A protein surface that mixes nonpolar side chains with charged and polar ones sets a binder two tasks: it must shield the former from water, and it must either pair with the latter or leave them solvated. The target here, a YozE family protein from Bacillota, offered such a site, with isoleucine, tyrosine and valine among charged helical residues and a largely polar loop alongside. Every structure and binding outcome described below was computed, and none was measured.

The target sequence was: MSNINFKTWLIEASKDNDKFIKLLKLMETDSNFPEDDGKDSILIYLRVKNAGPEIMAAFEEAWEEYTKSK

The starting design, an 83-residue minibinder, was: SLDLSRMSGRELKEAFAADPGAYSPEEAARAVASAPDSPAFRVARRMIRRKLESSSRPPEDTLRENWPEIRRILREVARFLAQ

In silico complex, binder last:
Amino acid sequence: MSNINFKTWLIEASKDNDKFIKLLKLMETDSNFPEDDGKDSILIYLRVKNAGPEIMAAFEEAWEEYTKSK
Amino acid sequence: SLDLSRMSGRELKEAFAADPGAYSPEEAARAVASAPDSPAFRVARRMIRRKLESSSRPPEDTLRENWPEIRRILREVARFLAQ
Repeated sequence: MSNINFKTWLIEASKDNDKFIKLLKLMETDSNFPEDDGKDSILIYLRVKNAGPEIMAAFEEAWEEYTKSK
Repeated sequence: SLDLSRMSGRELKEAFAADPGAYSPEEAARAVASAPDSPAFRVARRMIRRKLESSSRPPEDTLRENWPEIRRILREVARFLAQ
């Protein structure tokens, strides 16, 4: 639990709700996703890819929940 | 030429918001490659490197063909650094 990376945590969190599924799909289909570089790197990347407000909001919520679970 | 290691966040925002003719794609890519280690520049370097590695064309041609996306990368880096 305490050493789980964000993607692994997100997979588990997505089993019981759909609010993160678009974000997770993006992470799974894009080999350039900077999953290990921290929050700011992911935010910049999502803006560059023009991910849209739904995915951006989902990421902010998921990251907040992720950091609380650590 | 651009020297990102000597520029403030405000200077970087202005430089990257400038007309595309202010610097070449190759100048921008070299500047990003030598930029300080930060989340923003790590993302920029990863994305530019991926473009170059995925193409069999000469680097200058690859950069020129992808200039609209590279400009978007630079704009978002500048936006992040200016906040």

Two binder helices met the site. On helix 3, P39 lay against target D40, V43 against target S41, I44 and Y45, and M47 against target Y45 and V48. Binder R46 and R50 reached the target loop, where R46 formed a salt bridge with D37. On helix 4, binder R72, I73, E76, R79 and F80 ran along target D40, I44, R47 and V48. Each trial started from the best design so far.

Trial 1 made the substitutions K13→G/F80→Y. Binder K13, on helix 1, had no consistent contact with the target, while F80 rested against target D40 and I44. The pair was predicted to improve binding and was carried forward. Y80 kept both contacts and added a hydrogen bond to target D40, and binder M47 now reached target K49. A hydroxyl plausibly suited a ring lying beside a carboxylate, although neither substitution was tested alone.

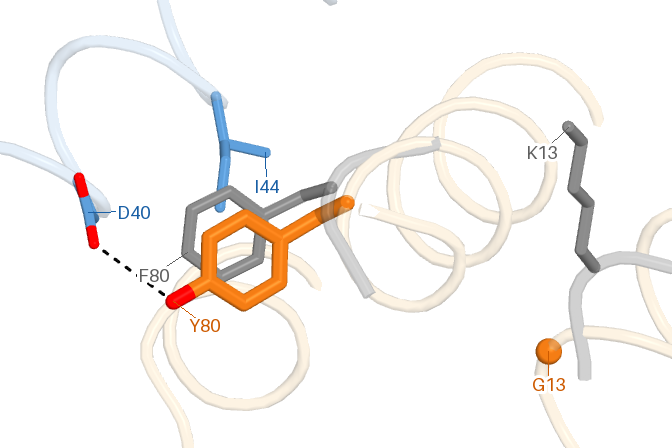
K13→G/F80→Y with target D40 and I44; old side chains are gray, new ones orange and target residues blue. In every panel, a dashed line is a polar contact in that particular model; the discussion ignores those that don't recur across predictions.

Trial 2 combined V43→Y/E76→V. Binder V43 sat among target S41, I44 and Y45, and E76 lay against target R47 and V48. The variant ranked far lower and was discarded. It could not be placed reliably on the target, so its contacts were unknown. A tyrosine ring may have been too large for the space that valine filled, but the trial could not separate this from the change at position 76.

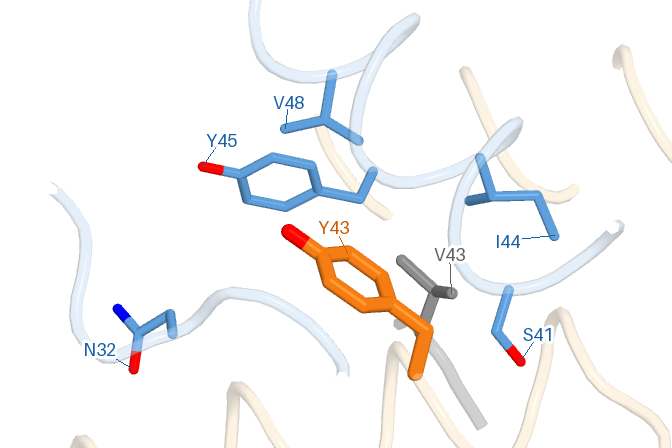
V43→Y among target N32, S41, I44, Y45 and V48.

In trial 3, I73→M replaced a helix 4 residue that touched target V48. The result was a predicted gain, and the substitution was kept. M73 also touched that valine, while binder M47 lost its contact with target K49 and binder R72 lost a hydrogen bond to the backbone of target R47. The flexible, unbranched methionine may have fitted the valine more comfortably, though the contacts alone did not explain the gain.

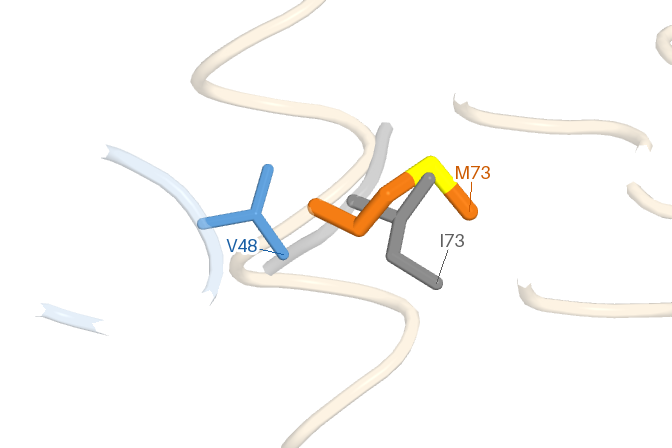
I73→M beside target V48.

Trial 4 tested R72→Y at the neighboring position, where arginine donated a hydrogen bond to the backbone of target V48. This was predicted to impair binding, so R72 stayed. The tyrosine leaned on the same valine but made no hydrogen bond. Nonpolar contact apparently did not compensate for taking a donor away from the backbone carbonyl.

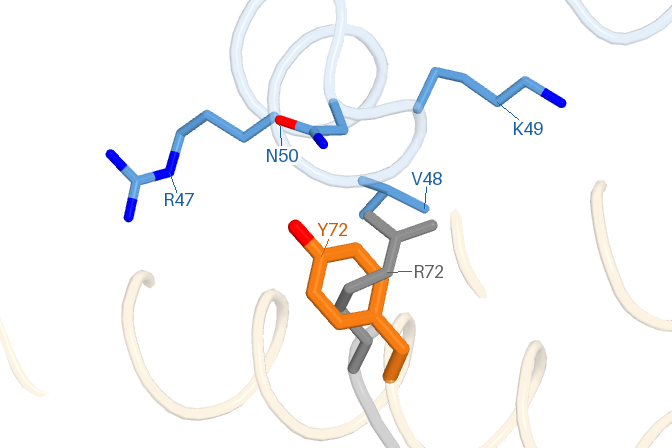
R72→Y with target R47, V48, K49 and N50.

Trial 5 introduced E76→I, removing a glutamate that lay against target R47 and V48. The variant ranked higher and became the best design so far. I76 touched the same residues, while binder Y80 lost both its hydrogen bond and its packing with target D40. A glutamate near an arginine might look well placed, but this one had shown no salt bridge, and isoleucine probably made a better partner for the valine and the arginine's hydrocarbon stem. The gain also cast suspicion on V43→Y as the cause of the loss in trial 2, though valine at 76 was never tried alone.

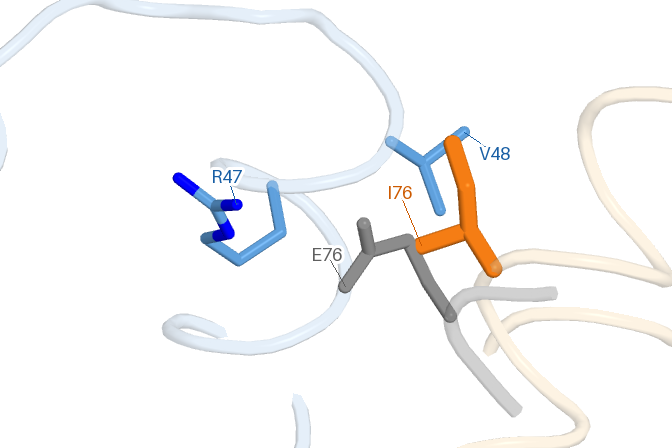
E76→I next to target R47 and V48.

Trial 6 made S54→A on helix 3, at a serine with no regular partner on the target. Predicted binding was essentially unchanged, and the serine was retained. Alanine did not engage the target either, which suggested that the hydroxyl mattered little to the interface.

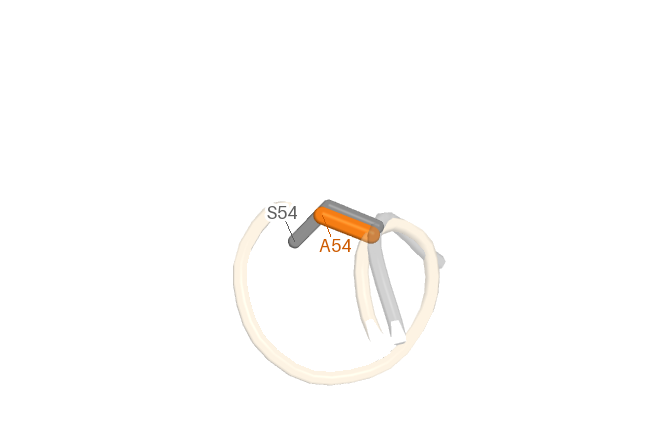
S54→A, with no target residue near enough to be drawn.

Trial 7 examined P39→N. In the best design so far, this helix 3 proline touched target D40 and S41, and its backbone formed a hydrogen bond with that serine. A large predicted loss followed, and the substitution was rejected. No dependable model of the complex emerged. Proline restricts the backbone and presents a compact nonpolar ring, and a flexible, polar asparagine may have removed both the local shape and the fit.

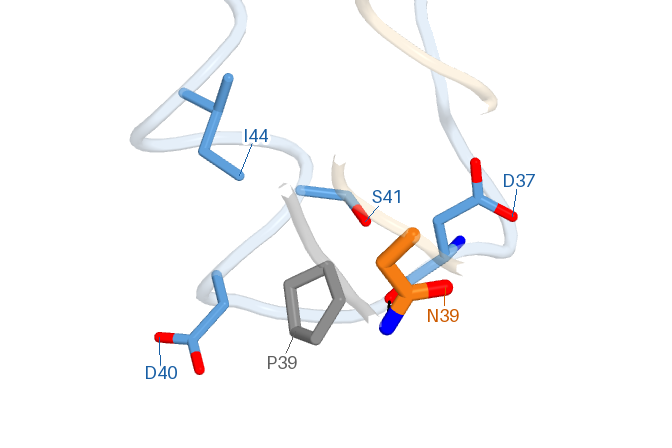
P39→N near target D37, D40, S41 and I44.

Trial 8 applied V43→A to the binder valine nestled against target S41, I44 and Y45. It was predicted to impair binding severely and was not kept. The binder's position on the target became uncertain. Since alanine lacks only valine's two methyl groups, the likely explanation was an unfilled space at the nonpolar center of the site. Unlike trial 2, this result belonged to position 43 alone.

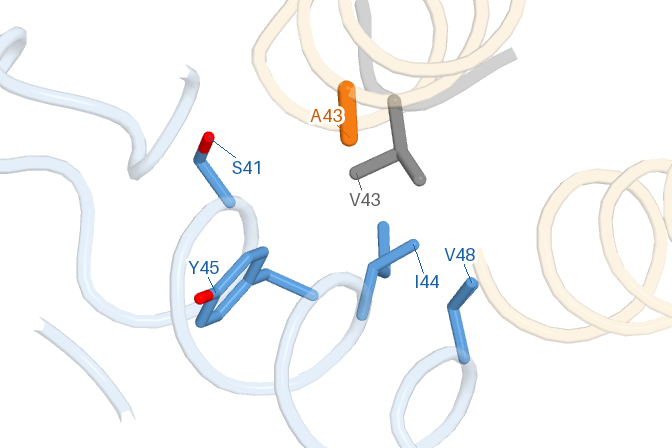
V43→A facing target S41, I44, Y45 and V48.

In trial 9, R50→K exchanged one basic residue for another where the binder hydrogen-bonded to target S31 and touched target N32. The two designs ranked about level, and arginine remained. Lysine reproduced both interactions, so a long side chain ending in a positively charged donor seemed sufficient for this part of the loop.

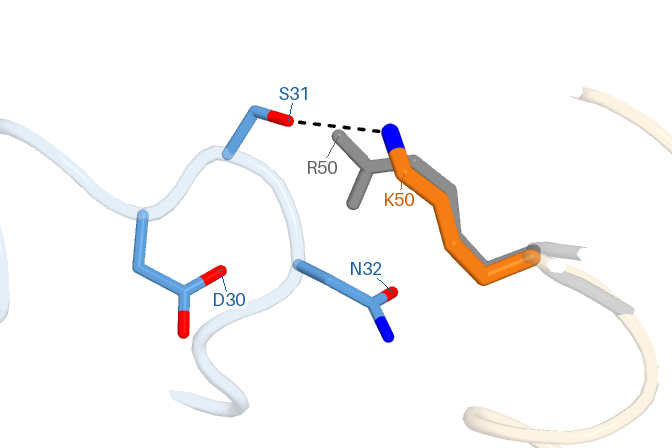
R50→K alongside target D30, S31 and N32.

Trial 10 made A40→L at a binder alanine that only grazed target I44. The variant ranked far lower and was dropped. Its binding arrangement could not be predicted with confidence. A light contact need not mean that there is room to grow: leucine may have crowded the target, or the binder's own neighboring residues, and kept helix 3 from settling into place.

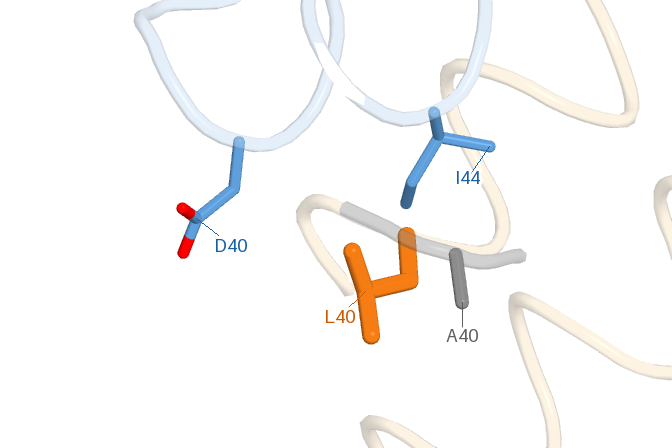
Binder A40→L near target D40 and I44.

Trial 11 tested R42→Y, replacing a helix 3 arginine that hydrogen-bonded to the backbone of target D37. The predicted loss was large, and R42 was kept. With no trustworthy placement of the variant, the reason could only be inferred. A rigid phenol probably could not match the reach and donor geometry of arginine, and it offered no positive charge to this acidic region.

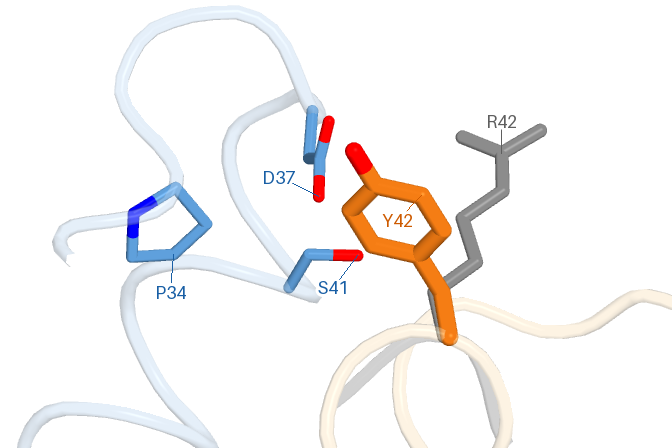
R42→Y, with the variant laid onto the earlier design's pose, beside target P34, D37 and S41.

Trial 12 paired P39→H/V43→I. The proline lay against target D40 and S41, with a backbone hydrogen bond to the latter, and the valine touched target S41, I44 and Y45. Together the substitutions were predicted to impair binding greatly, and neither was adopted. The modelled complex was too uncertain to yield contacts. Removing proline could have been enough, as trial 7 suggested, so it remained open whether position 43 could accept one extra carbon.

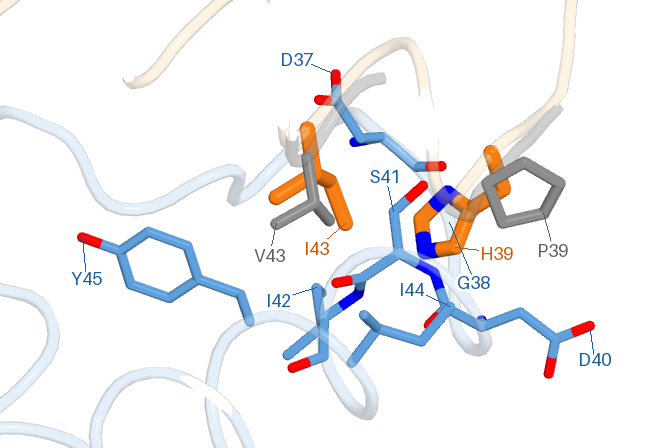
P39→H/V43→I, laid onto the earlier design's pose, with target D37, G38, D40, S41, I42, I44 and Y45.

Trial 13 made R50→T/R79→M. Binder R50 hydrogen-bonded to target S31 and touched target N32, whereas R79 by then had no persistent contact with the target. This variant ranked lower and was set aside. T50 touched and hydrogen-bonded to target N32 but no longer bonded to S31, and M79 found no lasting partner. Given that lysine had been tolerated, threonine may have lacked the length or charge for the loop, although a cost from R79→M could not be excluded.

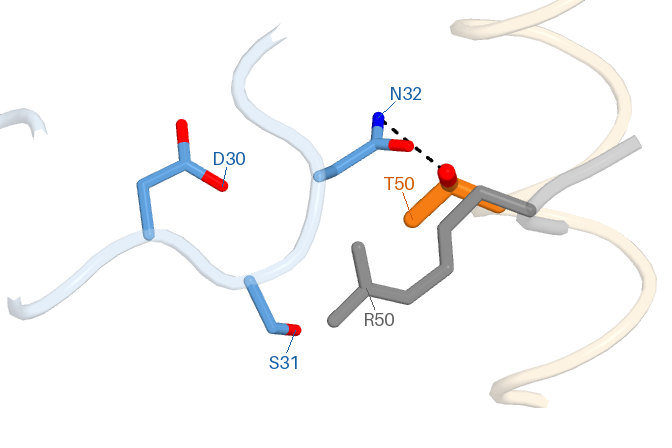
R50→T with target D30, S31 and N32.

In trial 14, M47→A shortened the helix 3 side chain that spanned target Y45 and V48. It brought a large predicted loss, so methionine stayed. A47 no longer maintained contact with the target, and binder R50 lost its hydrogen bond to target S31. Methionine therefore seemed both to cover the nonpolar patch and to help hold the next turn of the helix against the loop.

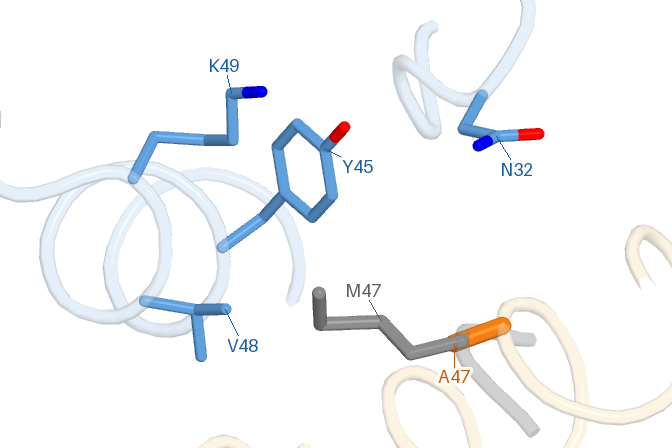
M47→A opposite target N32, Y45, V48 and K49.

Trial 15 introduced R46→A. This binder arginine lay against target N32 and P34, hydrogen-bonded to the backbone of that asparagine, and formed the salt bridge with target D37. The design ranked far lower and went no further. No well-defined complex was predicted. Alanine could supply neither the charge nor the donors nor the long packing surface, and their combined removal probably freed the binder from the loop.

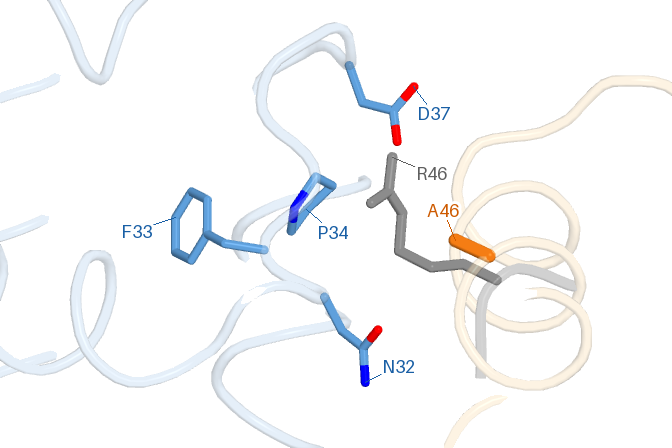
R46→A with target N32, F33, P34 and D37.

Trial 16 combined A18→S/A78→G, on binder helices 1 and 4, where neither alanine was in sustained contact with the target. The pair was predicted to improve binding, and both substitutions were kept. The new residues also stayed out of the interface, but binder Y80 gained a contact with target R47. Glycine might have let helix 4 adjust slightly, yet it usually destabilizes helices. Direct contacts did not explain the gain, and neither substitution could be credited separately.

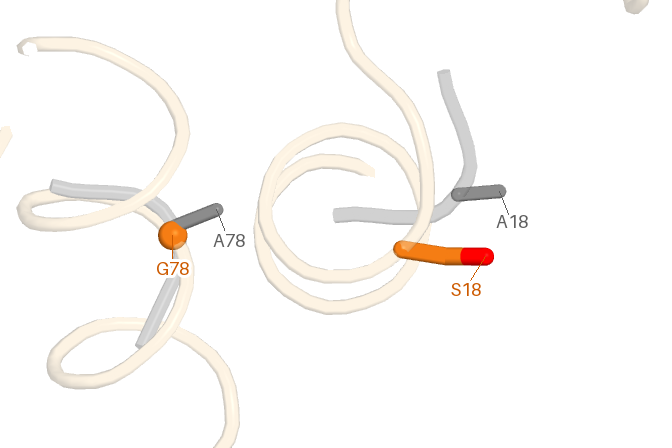
A18→S/A78→G, with no target residue close enough to be drawn.

The best design overall carried K13→G/A18→S/I73→M/E76→I/A78→G/F80→Y. It ranked far higher than the starting design, and its interface was predicted with confidence.

Its sequence was: SLDLSRMSGRELGEAFASDPGAYSPEEAARAVASAPDSPAFRVARRMIRRKLESSSRPPEDTLRENWPEIRRMLRIVGRYLAQ

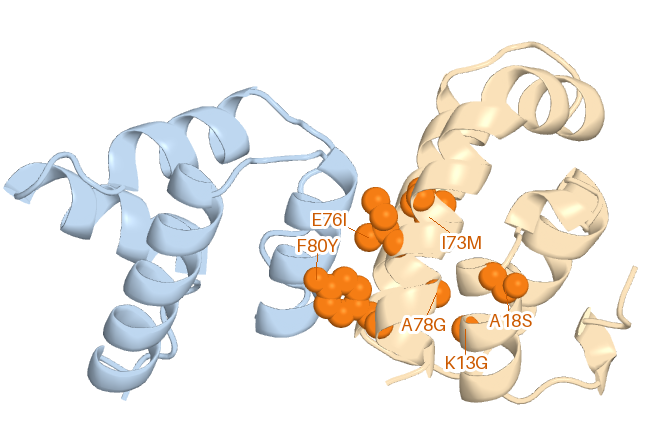
The whole final complex, with the target pale blue, the binder pale orange and the side chains that differ from the start as orange spheres.

Against this target, the predictions favored a binder whose helix 3 fitted closely and carried the interface. That meant proline at 39 against target D40 and S41, a small residue at binder position 40, valine at 43 against target I44 and Y45, and a long nonpolar side chain at 47 across target Y45 and V48. For the target loop they favored long, basic hydrogen-bond donors: arginine at binder positions 42 and 46, and arginine or lysine at 50.

Helix 4 left more room for adjustment. There the predictions favored methionine at 73 and isoleucine at 76 around target V48, with arginine at 72 bonding to that valine's backbone. An aromatic ring at 80 covered target I44, although the case for tyrosine rested on a paired trial. The changes to avoid were replacing binder P39, putting a bulky residue at A40, trimming V43, R46 or M47 to alanine, and exchanging the backbone-binding R42 or R72 for tyrosine.